Side-chain replacements in a minibinder against an ATP-binding protein

The target was an ATP-binding protein.

Target sequence: MSDARRFLLQMSGVPGSGKSTIARHVGARYGAIVVDLDVIRSAVLDGGVPGEASGRAAYPVMYALTRSFMDQGFSVVIDSPCQYDEIVATGREIADERGIAYKYVESCTDDLAVIDHRLRARTPIRSQRRGVSVPPVDLGEADATGEQAFRGWLQATKRPAQGYLQVDATKPMDVILKEVETYLELDQVAR

Starting minibinder: MTKQERALRNFRLAREAADKEFAGIKFSEMTDDQFEYLDAIQRYAPDSPKFIEVMEKNGAKLVED

Structure prediction before any mutation:
Amino acid sequence: MSDARRFLLQMSGVPGSGKSTIARHVGARYGAIVVDLDVIRSAVLDGGVPGEASGRAAYPVMYALTRSFMDQGFSVVIDSPCQYDEIVATGREIADERGIAYKYVESCTDDLAVIDHRLRARTPIRSQRRGVSVPPVDLGEADATGEQAFRGWLQATKRPAQGYLQVDATKPMDVILKEVETYLELDQVAR
Amino acid sequence: MTKQERALRNFRLAREAADKEFAGIKFSEMTDDQFEYLDAIQRYAPDSPKFIEVMEKNGAKLVED
Repeated sequence: MSDARRFLLQMSGVPGSGKSTIARHVGARYGAIVVDLDVIRSAVLDGGVPGEASGRAAYPVMYALTRSFMDQGFSVVIDSPCQYDEIVATGREIADERGIAYKYVESCTDDLAVIDHRLRARTPIRSQRRGVSVPPVDLGEADATGEQAFRGWLQATKRPAQGYLQVDATKPMDVILKEVETYLELDQVAR
Repeated sequence: MTKQERALRNFRLAREAADKEFAGIKFSEMTDDQFEYLDAIQRYAPDSPKFIEVMEKNGAKLVED
């Protein structure tokens, strides 16, 4: 059953930008299921599928779970990188096929010191970066030009043509979350 | 050109090639080499040996100094 009040939310933002905190809040606030690519990829790695093959397995799993939860009547939050147009296109397709609103939130900052602090302060799961210059554990190398990679990722982020929200990742989280709630509730019919 | 300027330029060159090469291709339709290229851009810094290896294997012309 399609419900105009349900949504598919694509989170976006570089590692350490705070998108997972936003995703968890949305999950709790709206009863939405968070489908987290890093959780999936980490499990695939633990299952013995290494390197780029772990990503190739993880993306289809992410979208299969998204479709399944939406077919069960849930809103879904996809927590993944958003560096390629087909990520936006696939999410829109899933939502459009079901008559469900497609929403997109990008957590933005160019303050790499804030990003690095957040990455170093968290407990990373296996597929996650550990710092701006510290890649995921399985990649095994320090990144002397990690800052340049992040600047490139910030510039290369893919967005839908319209109807998206960008939030300033350096604001207090309660301010960010209120902005996200306002955005998600646009197009809601008050009866 | 500083090491940092070269790294950013090489990232941009690799990214532009990916945007062109992968236009309209679903993840399920990508070859192993295409996915390796995509994964490398998302996970490696431009000075890493793996980034360089994957980009050169796929014909990207990186700037050296």

All structures and binding effects here were predicted from modelled interfaces, not measured.

The first mutant changed Glu36 to Tyr in the binder's second helix, where the glutamate lay against the target's like-charged Glu52. The replacement seemed to hurt predicted binding. Tyrosine contacted target Glu52 and Ala53, while binder Arg15 lost touch with target Tyr84. Removing a repulsion usually helps, and the contacts do not explain why it failed here.

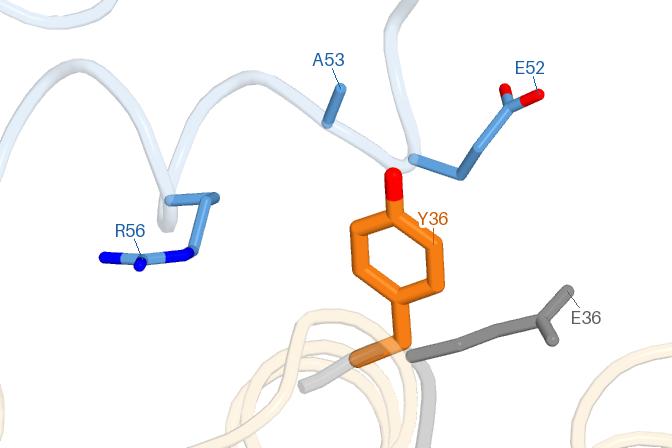
Glu36 to Tyr near target Glu52, Ala53 and Arg56, with the old side chain gray, the new one orange and target residues blue. Only one of the repeated predictions is pictured each time, with dashes for its possible hydrogen bonds; the description keeps to bonds found in a majority of the models.

The next mutant combined Lys3 to Glu, Tyr44 to Leu and Pro49 to Leu. Lys3 had touched target Thr145 and Tyr44 target Leu139, while Pro49 had no lasting contact. Predicted affinity fell steeply. The binder could not be placed reliably, and no single replacement could be blamed.

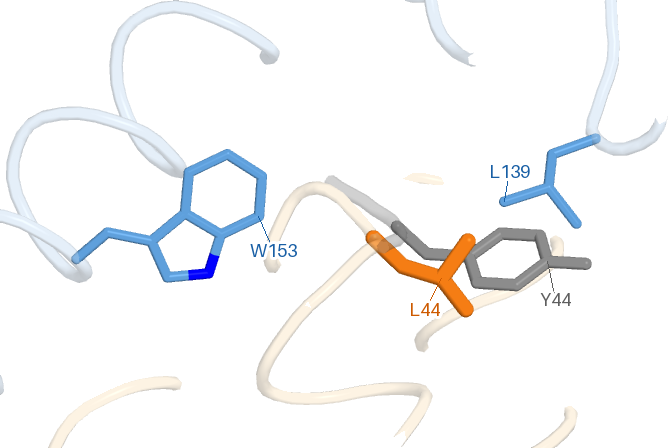
Tyr44 to Leu, with target Leu139 and Trp153.

Phe35 to Lys altered a second-helix residue whose ring rested on target Gly55, Arg56 and Tyr59. The change was computed to be highly unfavorable, leaving no dependable binding mode. Lysine probably gave up a flat nonpolar contact while bringing positive charge near the target's Arg56.

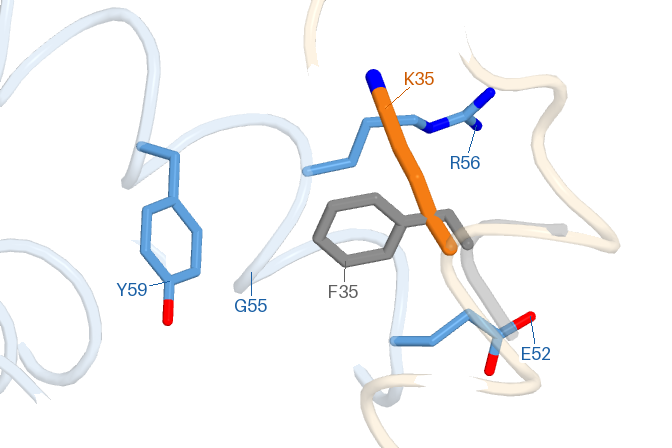
Phe35 to Lys, laid onto the earlier design's pose, with target Glu52, Gly55, Arg56 and Tyr59.

Gln4 to Ser, Arg43 to Phe and Pro49 to Lys came together. Gln4 had touched target Gln148. Arg43 had lain against target Arg41 and Leu139, hydrogen bonding to the backbone of target Ser127 and, through its own backbone, to target Arg129. The complex was expected to be far less stable, and its arrangement was uncertain. Phenylalanine cannot make a side-chain hydrogen bond like arginine's, which may have contributed.

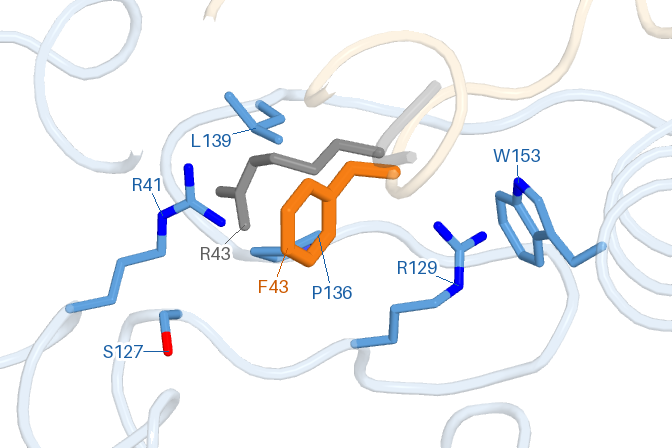
Arg43 to Phe, with target Arg41, Ser127, Arg129 and Leu139.

Ala60 to Ile changed a binder loop residue with no persistent target contact. This mutant was predicted to outbind the starting design and became the running best, so Ile60 was carried forward. Isoleucine also stayed off the target, but binder Phe27 gained contact with target Tyr84, and binder Phe35 with target Glu52. Any benefit was presumably indirect, perhaps through the binder's own packing.

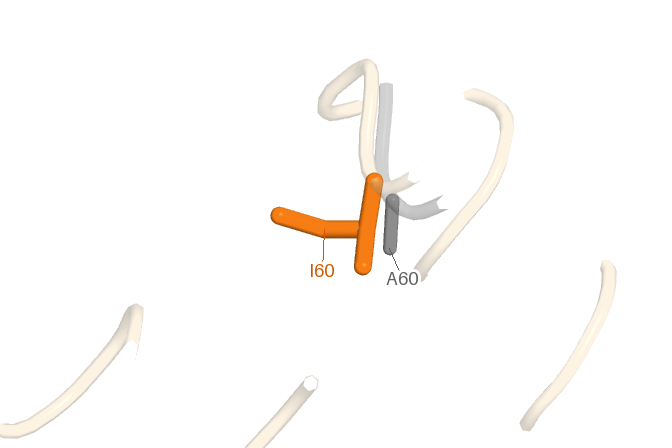
Ala60 to Ile, with no target residue close enough to draw.

In the first helix, Phe11 to His replaced a ring lying on target Gly152 and Trp153. Modelled binding suffered badly. Histidine kept the glycine contact but lost the tryptophan, and nearby hydrogen bonds rearranged. The smaller, more polar ring probably covered this nonpolar patch poorly.

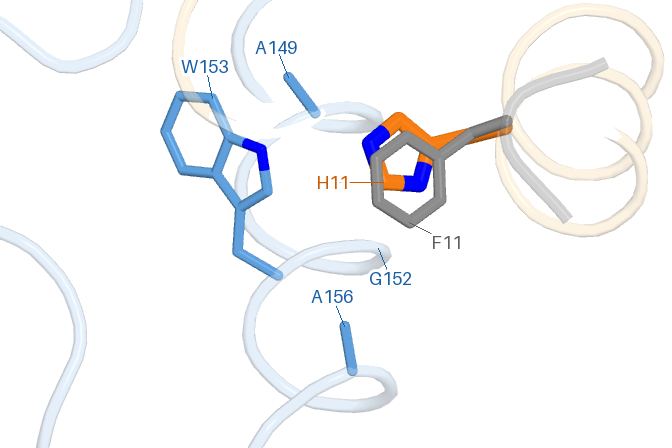
Phe11 to His, with target Ala149, Gly152, Trp153 and Ala156.

Arg43 to Ala shortened the side chain that reached target Arg41, Leu139 and the Ser127 backbone. The prediction was a large affinity loss. Alanine made only a backbone hydrogen bond to target Arg129, and binder Phe35 lost contact with target Glu52. Arginine's reach and hydrogen bonding apparently outweighed its repulsion from the target's Arg41.

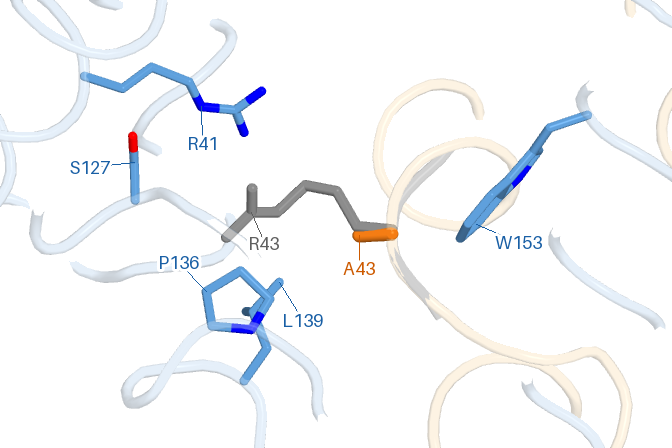
Arg43 to Ala, with target Arg41, Ser127 and Leu139.

Gln4 to Glu added a charge to the first-helix residue touching target Gln148. It had essentially no computed effect and was not kept. Glutamate, similar in shape, preserved the contact, suggesting that the amide was dispensable.

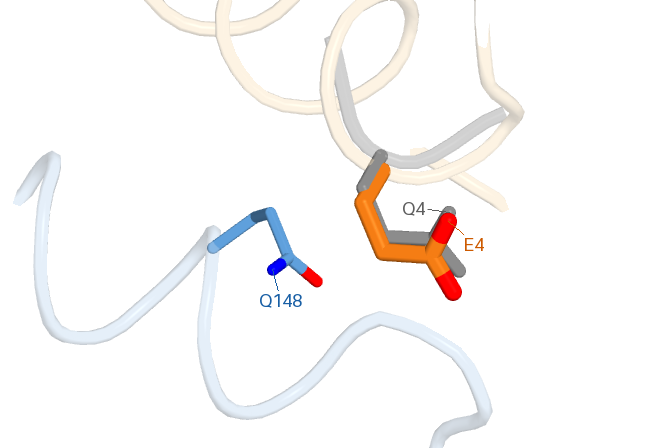
Gln4 to Glu beside target Gln148.

Phe22 to Leu changed a first-helix residue whose backbone hydrogen bonded to target Tyr84. The complex was expected to be about as stable as before, and the running best stood. Leucine retained that bond, which needs no particular side chain, and added contact with the tyrosine without evident benefit.

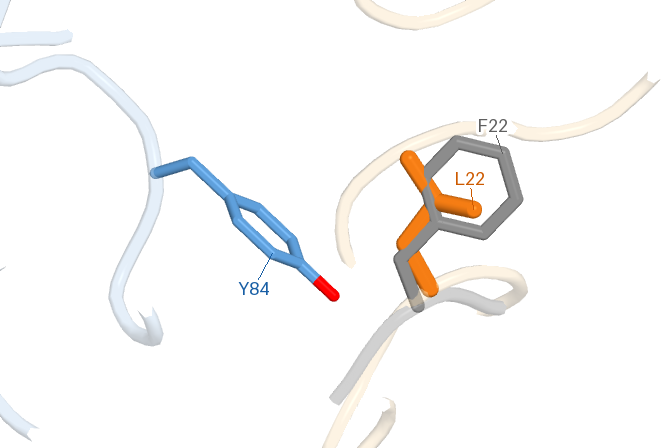
Phe22 to Leu beside target Tyr84.

Another mutant joined Glu36 to Tyr with Leu38 to Gln and Gln42 to Ala, all in the second helix. Glu36 had adjoined target Glu52, Leu38 had rested on target Tyr84, and Gln42 had grazed target Tyr59, Gln83 and Trp153. It was predicted to underperform the running best. Tyr36 only skimmed the target, Gln38 still met target Tyr84, and Ala42 touched target Gln83. Since Tyr36 had already fared worse alone, the other two were not necessarily harmful.

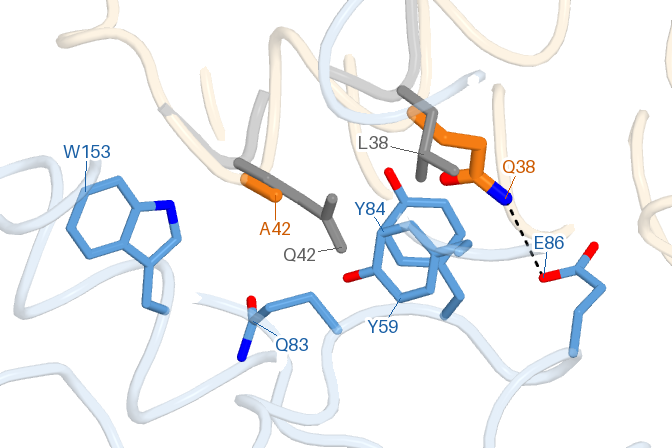
Gln42 to Ala and Leu38 to Gln, with target Tyr59, Gln83, Tyr84 and Trp153.

Gln4 to Trp, Phe22 to Ser and Lys50 to Arg were tried together. The old residues had, respectively, touched target Gln148, made the backbone bond to target Tyr84 and brushed target Glu52. Predicted binding was much weaker. Trp4 kept its contact and Arg50 formed a salt bridge with target Glu52, but Ser22 lost the bond to target Tyr84. The new salt bridge was evidently not enough, though the cause of the decline was not isolated.

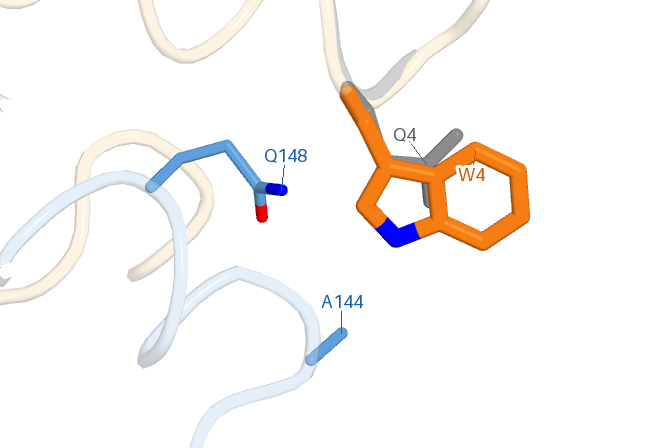
Gln4 to Trp, with target Ala144 and Gln148.

Phe22 to Arg, Phe27 to His and Asp47 to Asn followed. Phe22 had bonded to target Tyr84, and the loop residue Asp47 had touched target Thr145. Phe27, in another loop, had nestled among target Tyr59, Tyr63, Tyr84, Glu86 and Ile87. Computed affinity dropped sharply, with no trustworthy placement of the binder. A more polar ring in that largely aromatic pocket was one plausible cause.

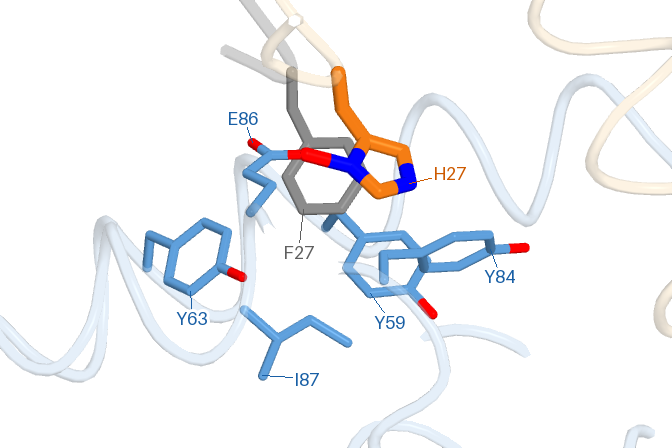
Phe27 to His, with target Tyr59, Tyr63, Tyr84, Glu86 and Ile87.

A related mutant carried Phe27 to Tyr, Arg43 to Met and Asp47 to Asn, altering the contacts with the target's tyrosine pocket, Ser127 backbone and Thr145. The set was predicted to be strongly unfavorable, and its binding geometry was unresolved. Methionine lacks arginine's hydrogen-bonding tip, and tyrosine's hydroxyl may have crowded the pocket, but these effects could not be separated.

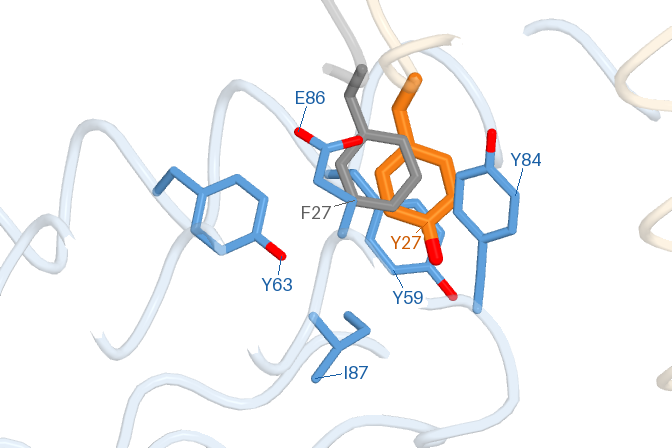
Phe27 to Tyr, with target Tyr59, Tyr63, Tyr84, Glu86 and Ile87.

Phe27 to Asn changed only the residue in that pocket. The modelled complex was much less stable. Asparagine contacted target Glu86 and bonded to it through the backbone, but lost all three target tyrosines and Ile87. The pocket seemed to need a large nonpolar ring, consistent with the poor showing of the mutants containing His27 and Tyr27.

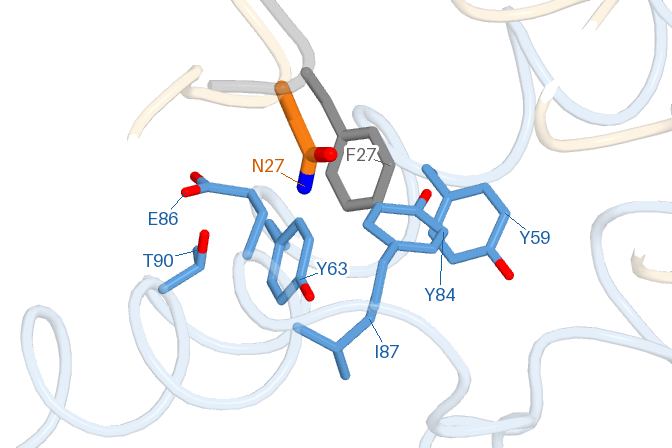
Phe27 to Asn, with target Tyr59, Tyr63, Tyr84, Glu86 and Ile87.

Arg12 to Ile replaced a first-helix residue that hydrogen bonded to target Gln155. The mutant roughly matched the running best in predicted binding and was not adopted. Isoleucine scarcely reached the glutamine, so the bond probably contributed little.

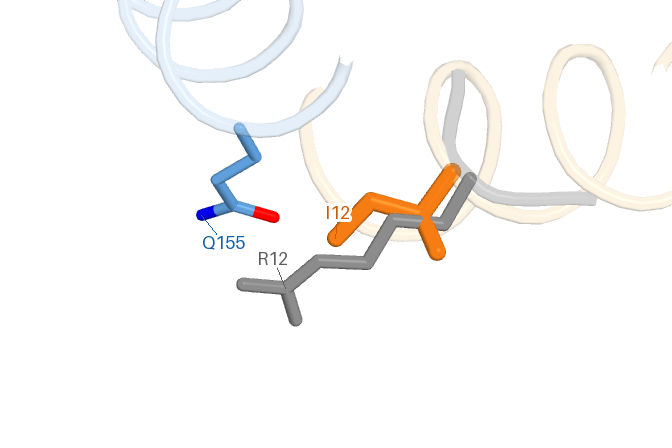
Arg12 to Ile beside target Gln155.

Lys3 to Met and Gln4 to Glu, at the contacts with target Thr145 and Gln148, were combined with Phe35 to Val, where the ring had spanned target Glu52, Gly55, Arg56 and Tyr59. The combination seemed to weaken modelled binding. Met3 and Glu4 kept their contacts, whereas Val35 reached only target Tyr59, and binder Asp19 lost its salt bridge with target Lys158. With Glu4 neutral alone, reduced coverage at position 35 was a likely cause, though Met3 was never tested separately.

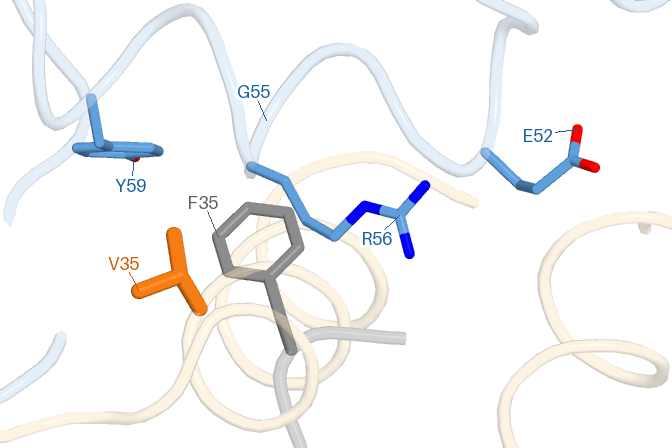
Phe35 to Val, with target Glu52, Gly55, Arg56 and Tyr59.

Gln4 to Ser, Arg15 to His and Phe22 to Leu all lay in the first helix. Gln4 had touched target Gln148, and Phe22 had bonded to target Tyr84. Arg15 had contacted target Ala156 and hydrogen bonded to the target's Gln83 backbone, close to the like charge of target Lys158. Predicted affinity rose, and all three replacements entered the running best. Ser4 gained a hydrogen bond to target Gln148, and Leu22 rested on target Tyr84. His15 kept the alanine contact while shedding both the hydrogen bond and the repulsion. Leu22 had been neutral alone, so the new serine bond or the charge relief may have helped, but neither was isolated.

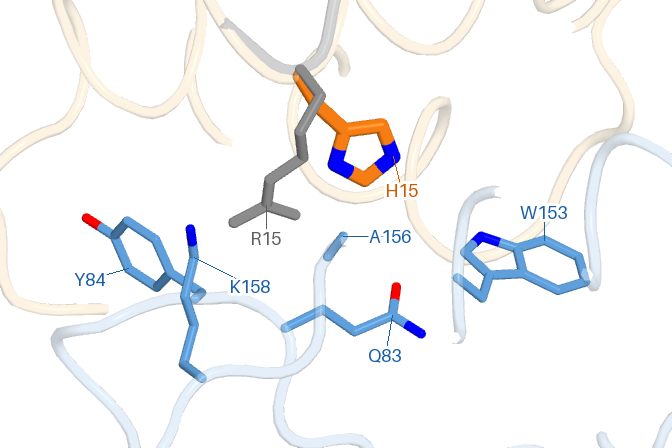
Arg15 to His, with target Gln83, Tyr84, Ala156 and Lys158.

That mutant, carrying Ser4, His15, Leu22 and Ile60, was the best overall. It was predicted to bind far better than the starting design, with a confidently modelled interface.

Final minibinder: MTKSERALRNFRLAHEAADKELAGIKFSEMTDDQFEYLDAIQRYAPDSPKFIEVMEKNGIKLVED

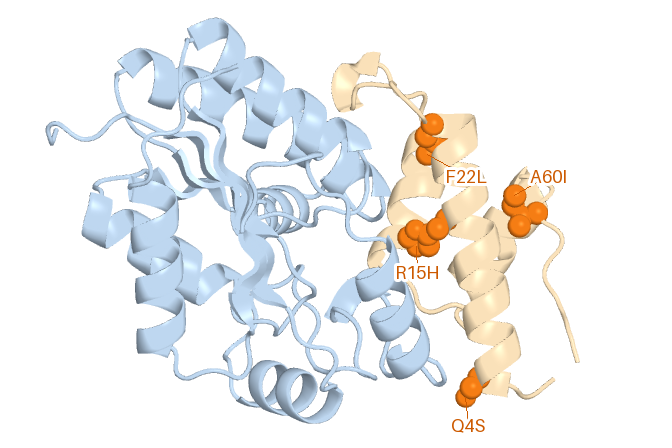
The whole final complex, with the target pale blue, the binder pale orange and side chains that differ from the start as orange spheres.

The predictions favored three binder phenylalanines: Phe11 on target Gly152 and Trp153, Phe27 among the target's tyrosines and Ile87, and Phe35 across target Gly55, Arg56 and Tyr59. They also favored a long hydrogen-bond donor, Arg43, reaching the target's Ser127 backbone. Smaller or more polar replacements at these four positions were best avoided, as was tyrosine at position 36.

Around this core, the best design retained salt bridges from binder Asp19, Asp32 and Asp39 to target Lys158, Arg56 and Arg41, although these aspartates were never varied. Binder positions 4, 12 and 22 tolerated some change. The predictions preferred Ile60 away from the interface, and a small polar Ser4, a largely uncharged His15 and a nonpolar Leu22 as a set. They did not consistently reward removing like charges, which mattered less than preserving the aromatic contacts and Arg43.